The target is a CAP domain-containing protein from Solirubrobacter: MTSALLLSLALVDPTVAAVNAERARHRLAPFVQHEVLERSSERFAQRLVRTGRFAHDTRIRVPAGRFTRLGEALAQGEGLSPAAAVRAWMDSPPHRKLLLSTRFTQAGAGAAGSTVRVLHLASAA

The starting binder is a 120-residue nanobody: DVQLVESGGGLVQPGGSLRLSCAASGDNIRSMDMGWYRQAPGKQRELVATITSGGITNYADSVKGRFTISRDNAKNTVYLQMNSLRPEDTAVYYCNAIGFPSGTAMVSYWGQGTLVTVSS

This is the structural model for those sequences.
């Protein structure tokens, strides 16, 4: 076990960890959790619950020039666990493509109200 | 998956014109909404212009009547014609593409930017 691996385990969001477990089953490298994406996804999850409007924001709120690709996957459900969100995404071809992408390398996730989970994906500029 | 490359930036005098290009590769942009954004030093990135896949345009108030966004799906390219340039138009200009594979999956692509400097 490398120091980088141990550090990753100490800081990994449960939803990102569940996504990475699924990626490992497909022989894919894990997404690296990124603090900017953790903040953007958590803020958006809270906004979705607060407004009651379950829909994409066309602008994922991150600093300009940091990322060349951004992706967003949304999940909603009563008592929605990380595993349940990943299962739902994997059962949907458009979401499955995001989760199994070789073009995204970084992730963050947020959750709110026990009903909403947001996954933000990115690749560096 | 789409890569975007902006070009056409440079140094221009106030009152001058520039045409920015955003060349897309890796997939076609026909079904995507496209846009131009800019970031001046010390400021947040701001919307300049957008054009939907159906050709509907929108502009920031600060550029209306001076800038024109257009798309050429056959060339997989989006343009920003900038006329009557002012010093406050100085910024890095970024091209953006947004796709919605579903109502709960979204992908957004950004270019690396092209610098426009309006100065005498």
């Amino acid at each position: 076990m490398t120091s980088a691996l141990l550090l990753s385990l100490a800081l990994v969001d449960p939803t990102v960890a569940a996504v990475n477990a699924e990626r490992a089953r497909h022989r894919l490298a894990p997404f690296v959790q990124h603090e900017v994406l953790e903040r953007s996804s958590e803020r958006f999850a809270q906004r979705l619950v607060r407004t009651g409007r379950f829909a994409h924001d066309t602008r994922i709120r991150v600093p300009a020039g940091r990322f060349t690709r951004l992706g967003e996957a949304l999940a909603q459900g009563e008592g929605l666990s990380p595993a349940a969100a990943v299962r739902a995404w994997m059962d949907s071809p458009p979401h499955r493509k995001l989760l199994l992408s070789t073009r995204f390398t970084q992730a963050g996730a947020g959750a709110a109200g026990s009903t909403v989970r947001v996954l933000h994906l990115a690749s560096a500029a | 998956d789409v890569q975007l490359v902006e070009s056409g930036g440079g140094l221009v005098q106030p009152g001058g014109s520039l045409r920015l290009s955003c060349a897309a590769s890796g997939d076609n942009i026909r079904s995507m909404d496209m846009g131009w954004y800019r970031q001046a030093p010390g400021k947040q990135r701001e919307l300049v212009a957008t054009i939907t896949s159906g050709g509907i345009t929108n502009y920031a108030d600060s550029v209306k009547g001076r800038f024109t966004i257009s798309r050429d799906n056959a060339k997989n390219t989006v343009y920003l014609q900038m006329n009557s340039l002012r010093p406050e138009d100085t910024a890095v200009y970024y091209c953006n593409a947004i796709g919605f594979p579903s109502g709960t999956a979204m992908v957004s692509y950004w270019g690396q930017g092209t610098l426009v400097t309006v100065s005498s």

The site centres on a target strand, Thr68 to Leu74, flanked by a loop carrying His56, Thr58 and Ile60 and a helix carrying Pro94, His95 and Leu98. The binder's CDR3 runs along this strand, with Thr104, Met106, Ser108 and framework Trp110 pairing backbone to backbone with target Leu74, Glu72, Leu70 and Thr68, respectively. Numbering is sequential along each chain and follows no antibody scheme. All structures and binding effects here are computed, not measured.

## Round 1: S102D/S108L

The binder with S102D/S108L is predicted to underperform the running best, which is the starting design. Originally, binder Ser102 rests on target Pro94, and binder Ser108 pairs with the backbone of target Leu70. The variant adds a charge at one position and bulk at the other, but cannot be placed reliably, so neither replacement can be singled out.

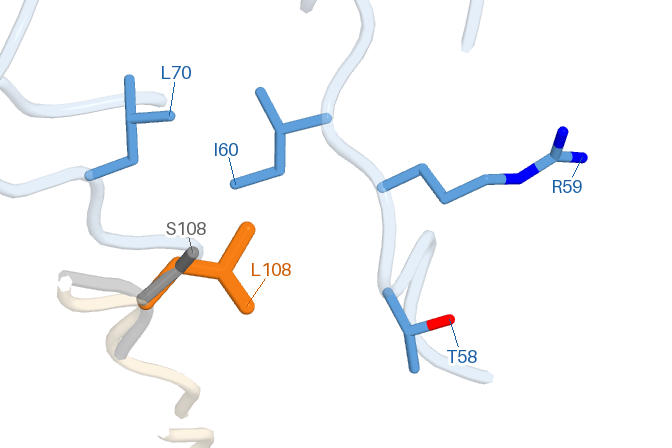
S108L is shown beside target Thr58, Arg59, Ile60 and Leu70, with the old side chain gray, the new one orange and the target's residues blue. Only one of the repeated predictions is pictured each time, with dashes for its possible hydrogen bonds; the text goes by what most predictions agree on, which may be fewer bonds.

## Round 2: I98L

Predicted affinity after I98L is sharply reduced. Binder Ile98 lies against target Thr58, while the leucine variant has no dependable bound structure. The two side chains are alike in size and hydrophobicity, so the position of the branch may matter, either to that contact or to the shape of CDR3.

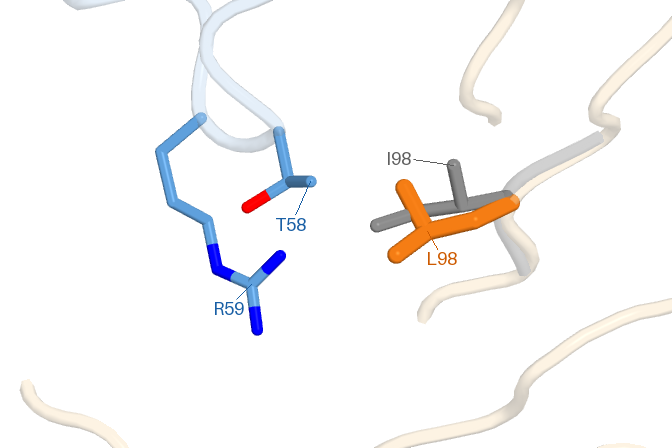
I98L is shown near target Thr58 and Arg59, with the variant laid onto the earlier design's pose.

## Round 3: S102P/V107I

The binder bearing S102P/V107I is expected to stick far worse than the running best. Beforehand, binder Ser102 contacts target Pro94, and binder Val107 only grazes target Leu70, Gly71, Leu98 and Phe104. Proline restricts the backbone and could distort the loop, but the variant's placement is too uncertain to confirm this.

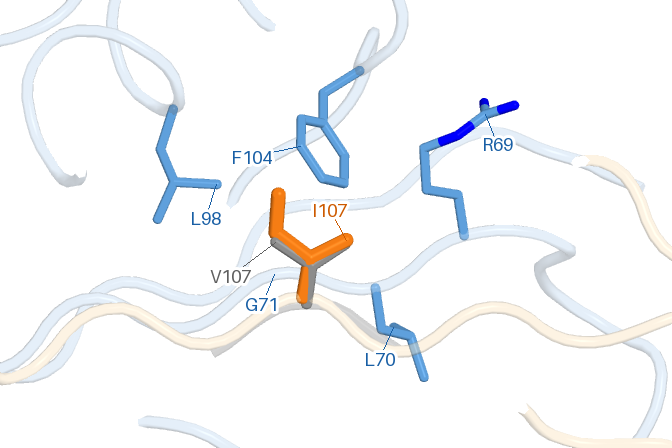
V107I is shown among target Arg69, Leu70, Gly71, Leu98 and Phe104.

## Round 4: V107I/S108I

The binder with V107I/S108I is predicted to outbind the running best by a wide margin. Binder Ile107 settles against target Leu98, which valine hardly reached. Binder Ile108 keeps the backbone bond to target Leu70 and adds packing against target Thr58 and Ile60.

Isoleucine suits an extended backbone, and the pair plausibly buries more nonpolar surface on both sides of the strand pairing. This round alone cannot divide the credit. Both replacements are carried forward.

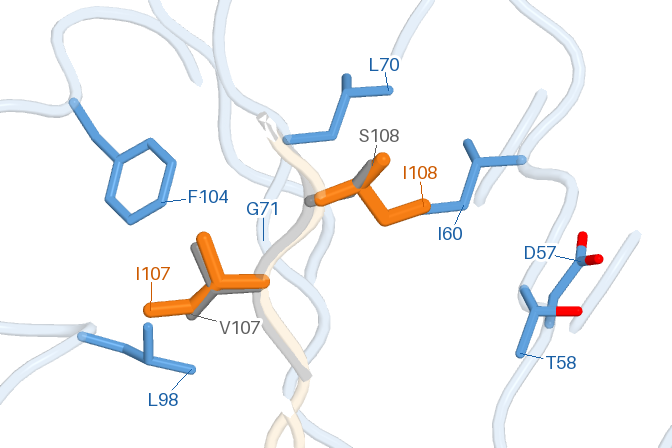
V107I and S108I are shown with target Thr58, Ile60, Leu70, Leu98 and Phe104.

## Round 5: S102D/I108L

Computed affinity after S102D/I108L is greatly reduced. Binder Asp102 still meets target Pro94. Binder Leu108 keeps its backbone bond and its contact with target Ile60, but trades target Thr58 for Arg59 and Leu70, while binder Trp110 stops packing against target Thr68. Either leucine's different shape or aspartate's charge could be responsible.

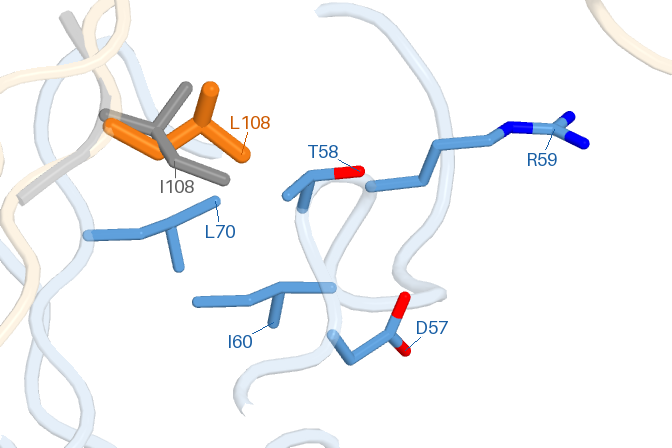
I108L is shown beside target Asp57, Thr58, Arg59, Ile60 and Leu70.

## Round 6: P101R

The binder bearing P101R is modelled as sticking worse than the running best. Binder Pro101 only brushes target Pro94, whereas arginine lies against target His56. Binder Phe100 shifts from target His56 and Thr58 to Pro94, and binder Met106 loses target Asp57. New contacts from binder Thr104 to target Leu74 and binder Ala105 to target Leu98 do not rescue the design. A long, charged side chain may fit poorly here, though the contacts reveal no single cause.

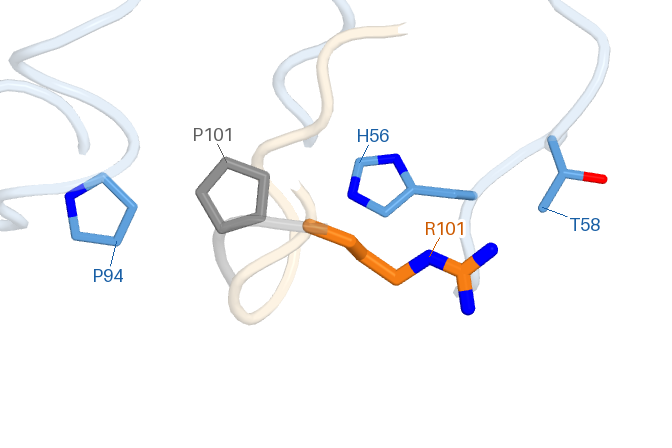
P101R is shown with target His56, Thr58 and Pro94.

## Round 7: F100K/T104Y

The binder with F100K/T104Y is predicted to fall far short of the running best. Binder Phe100 lies against target His56 and Thr58, but lysine finds no lasting partner. Binder Tyr104 retains threonine's backbone bonds and its packing against target Phe54 and Leu74, yet loses the side-chain hydrogen bond to target His95.

Binder Gly103 also loses its bond to target His56, although some new packing appears elsewhere. The missing polar contacts are a plausible cause, but the two replacements are not separated.

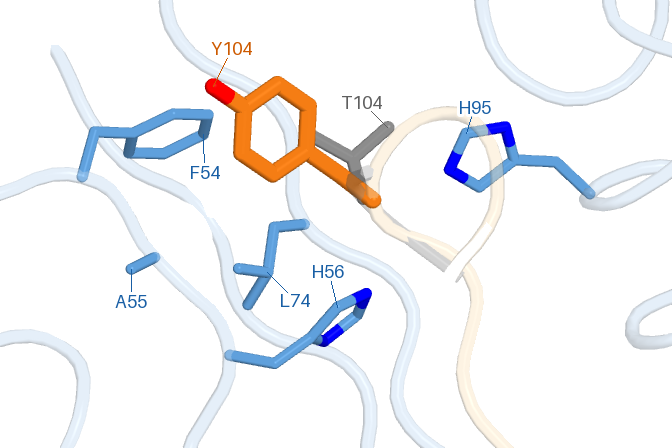
T104Y is shown among target Phe54, Ala55, His56, Leu74 and His95.

## Round 8: S102I

Predicted affinity after S102I is much reduced. Binder Ser102 sits against target Pro94, while the larger isoleucine scarcely reaches it. With no other replacement involved, this suggests that the turn in CDR3 needs a small or polar residue to approach the helix.

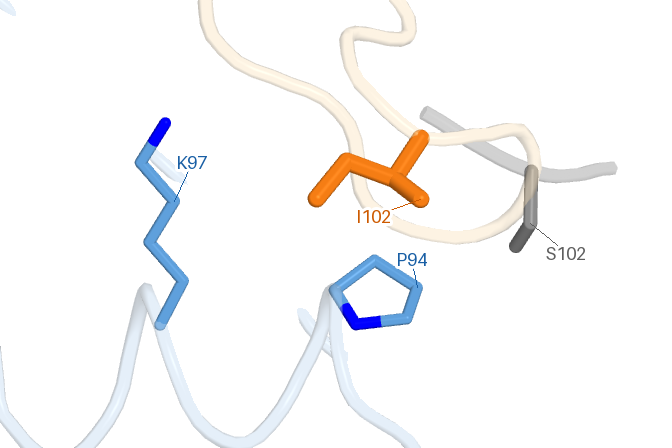
S102I is shown near target Pro94 and Lys97, with the old binder laid onto the new pose.

## Round 9: Y109P

The binder bearing Y109P is expected to hold the target far more weakly than the running best. Binder Tyr109 leans on target Arg69 and lies between two residues that pair with the target strand. Proline lacks a backbone NH and fits strands poorly, so it may disrupt this stretch, although the variant yields no trustworthy complex to inspect.

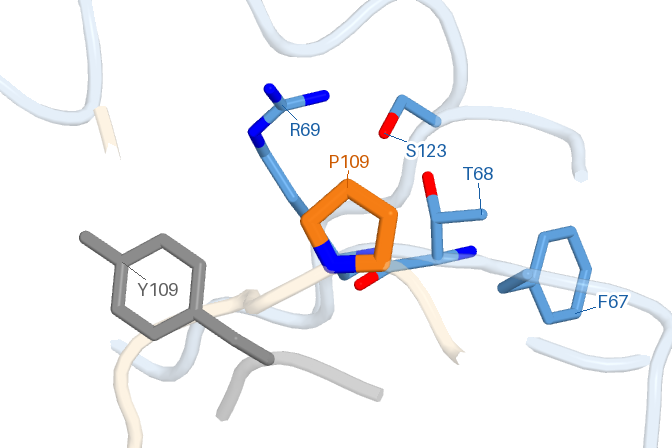
Y109P is shown near target Phe67, Thr68 and Arg69, with the variant laid onto the earlier design's pose.

## Round 10: P101L

The binder with P101L is predicted to outbind the running best. Where proline only skims target Pro94, binder Leu101 reaches target Leu98. Binder Ser102 gains a backbone hydrogen bond to target His56 and binder Ile107 gains packing against target Phe104, while binder Met106 gives up target Asp57.

Unlike arginine at this position, leucine offers the helix a wholly nonpolar partner, which may help seat the loop. P101L is carried forward with V107I/S108I.

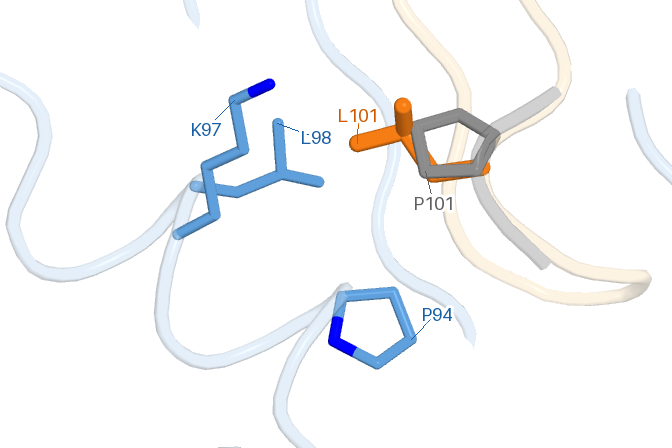
P101L is shown beside target Pro94, Lys97 and Leu98.

## Round 11: S102L

Modelled affinity after S102L drops steeply. Binder Ser102 contacts target Pro94 and bonds through its backbone to target His56, whereas leucine only grazes target Pro94 and His95. Binder Leu101 also leaves target Leu98, and binder Gly103 loses its bond to target His56. Despite added contacts at binder Thr104 and Met106, the extra bulk appears to unseat the turn.

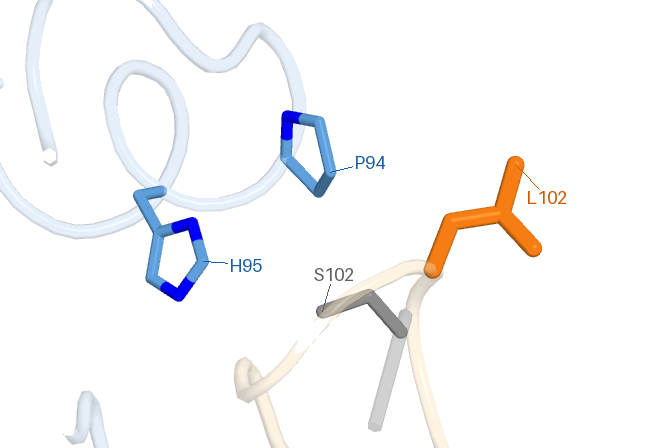
S102L is shown with target Pro94 and His95.

## Round 12: S102Y/Y109I

The binder bearing S102Y/Y109I is predicted to stick far worse than the running best. Binder Tyr102 makes only marginal contact with target Pro94, and the backbone bonds from binder positions 102 and 103 to target His56 disappear. Binder Ile109 lies against target Arg69, as tyrosine does. Contacts elsewhere are both gained and lost. The resemblance to S102L points toward position 102, but Y109I may also contribute.

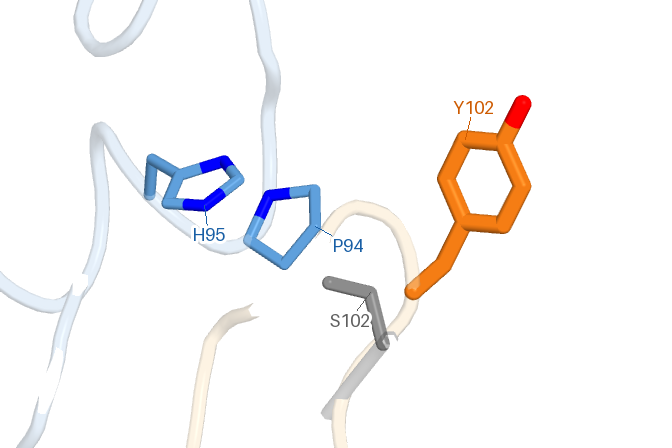
S102Y is shown near target Pro94 and His95.

## Round 13: S102I

The binder with S102I, now alongside Leu101, is computed to underperform the running best badly. Isoleucine gives up serine's contacts and merely brushes target Pro94 and His95. Binder Leu101 slides from target Leu98 to Pro94, and binder Gly103 loses its bond to target His56. New hydrogen bonds from binder Thr104 and Ala105 apparently cannot make up for the disturbed turn.

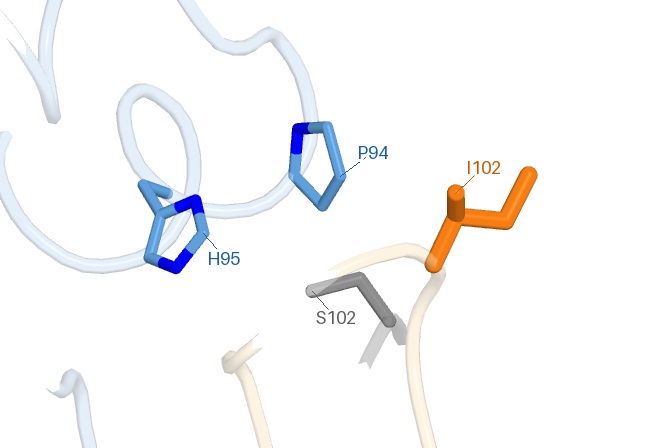
S102I is shown beside target Pro94 and His95.

## Round 14: I107V

Predicted affinity after I107V is essentially unchanged. Binder Ile107 touches target Leu98 and Phe104, and the shorter valine keeps only Phe104. The lost contact may be dispensable because binder Leu101 also covers target Leu98. The running best retains Ile107.

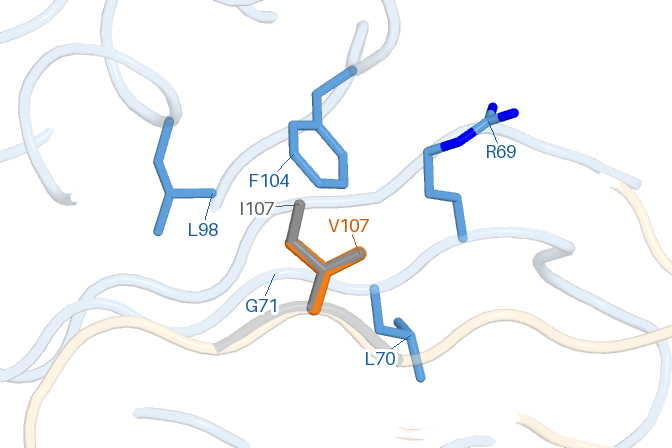
I107V is shown among target Arg69, Leu70, Gly71, Leu98 and Phe104.

## Round 15: F100I

The binder bearing F100I is expected to stick about as well as the running best. Binder Phe100 rests against target His56 and Thr58, while isoleucine makes only glancing contact with His56. Binder framework Tyr94 picks up target Gly65. The aromatic ring's packing therefore seems nonessential, though Phe100 stays in the running best.

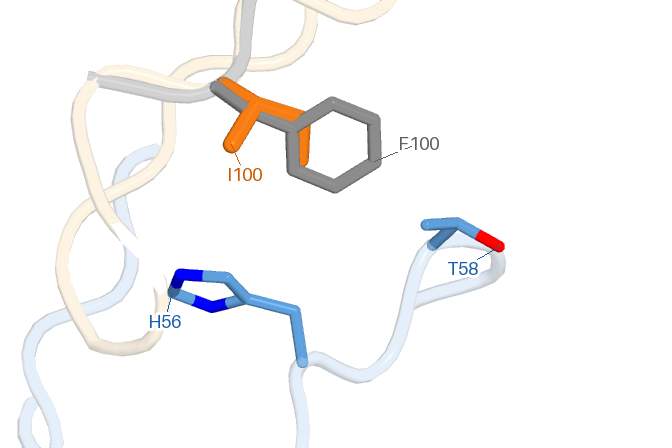
F100I is shown with target His56 and Thr58.

## Round 16: T104Q/M106T

The binder with T104Q/M106T is predicted to trail the running best by a long way. Binder Thr104 nestles against target Phe54 and Leu74 and hydrogen bonds to His95, while binder Met106 spans target His56, Thr58 and Glu72. Glutamine may be too long for the first position, or threonine too short for the second. With no reliable placement for the variant, both ideas remain conjecture.

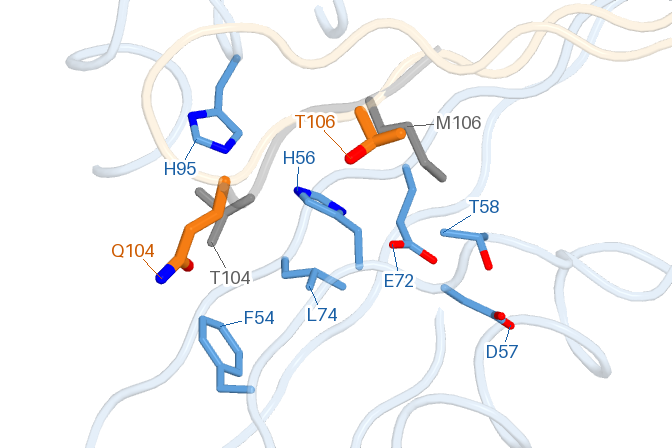
T104Q and M106T are shown among target Phe54, His56, Thr58, Glu72, Leu74 and His95.

## Round 17: I107V/I108S

Computed affinity after I107V/I108S is reduced. Binder Val107 now only skims target Leu98 and Phe104, and binder Ser108 keeps its backbone bond but loses the packing against target Thr58 and Ile60. Other losses include the bond from binder Ser102 to target His56. Since I107V alone makes little difference, the decline points to the loss of Ile108, at least with valine beside it.

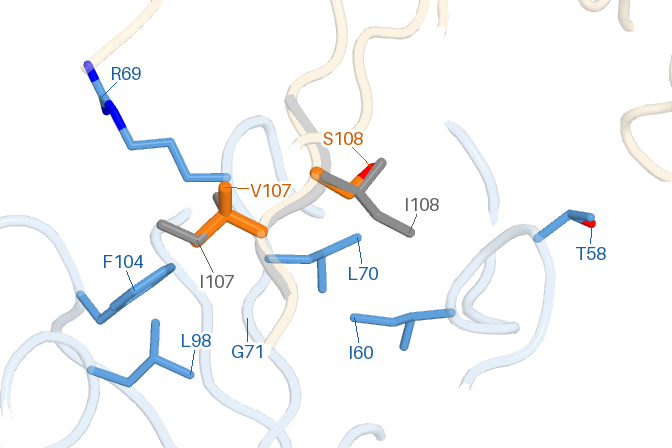
I107V and I108S are shown with target Thr58, Ile60, Leu70, Leu98 and Phe104.

## The resulting design

The best design overall carries P101L/V107I/S108I, has a confidently modelled interface and is predicted to bind far better than the start.

Its sequence is: DVQLVESGGGLVQPGGSLRLSCAASGDNIRSMDMGWYRQAPGKQRELVATITSGGITNYADSVKGRFTISRDNAKNTVYLQMNSLRPEDTAVYYCNAIGFLSGTAMIIYWGQGTLVTVSS

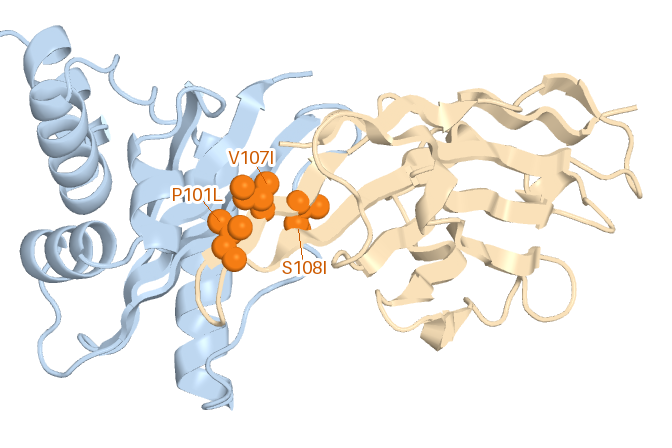
The whole final complex is shown with the target pale blue, the binder pale orange and the side chains that differ from the start as orange spheres.

## What this target wants

The predictions favor a CDR3 that pairs with the target strand through binder positions 104, 106 and 108, continuing into framework Trp110, with nonpolar side chains on either flank. They favor binder Ile108 against target Thr58 and Ile60, and binder Leu101 against target Leu98. With those present, either isoleucine or valine serves at 107, and either phenylalanine or isoleucine at 100.

Around target His56, Pro94 and His95, the predictions favor keeping the binder's compact Ser102, Gly103, Thr104 and Ala105, followed by the long Met106. The evidence is strongest for Ser102, since positions 104 and 106 change only in paired replacements and 103 and 105 are never varied. Binder Asp1, also unvaried, forms salt bridges with target Arg69 and Arg103.

In the binder, the predictions argue against bulky hydrophobic residues at 102, arginine at 101, leucine at 98 and proline at 109. Aspartate at 102 and leucine at 108 are disfavored together, though neither is tried alone.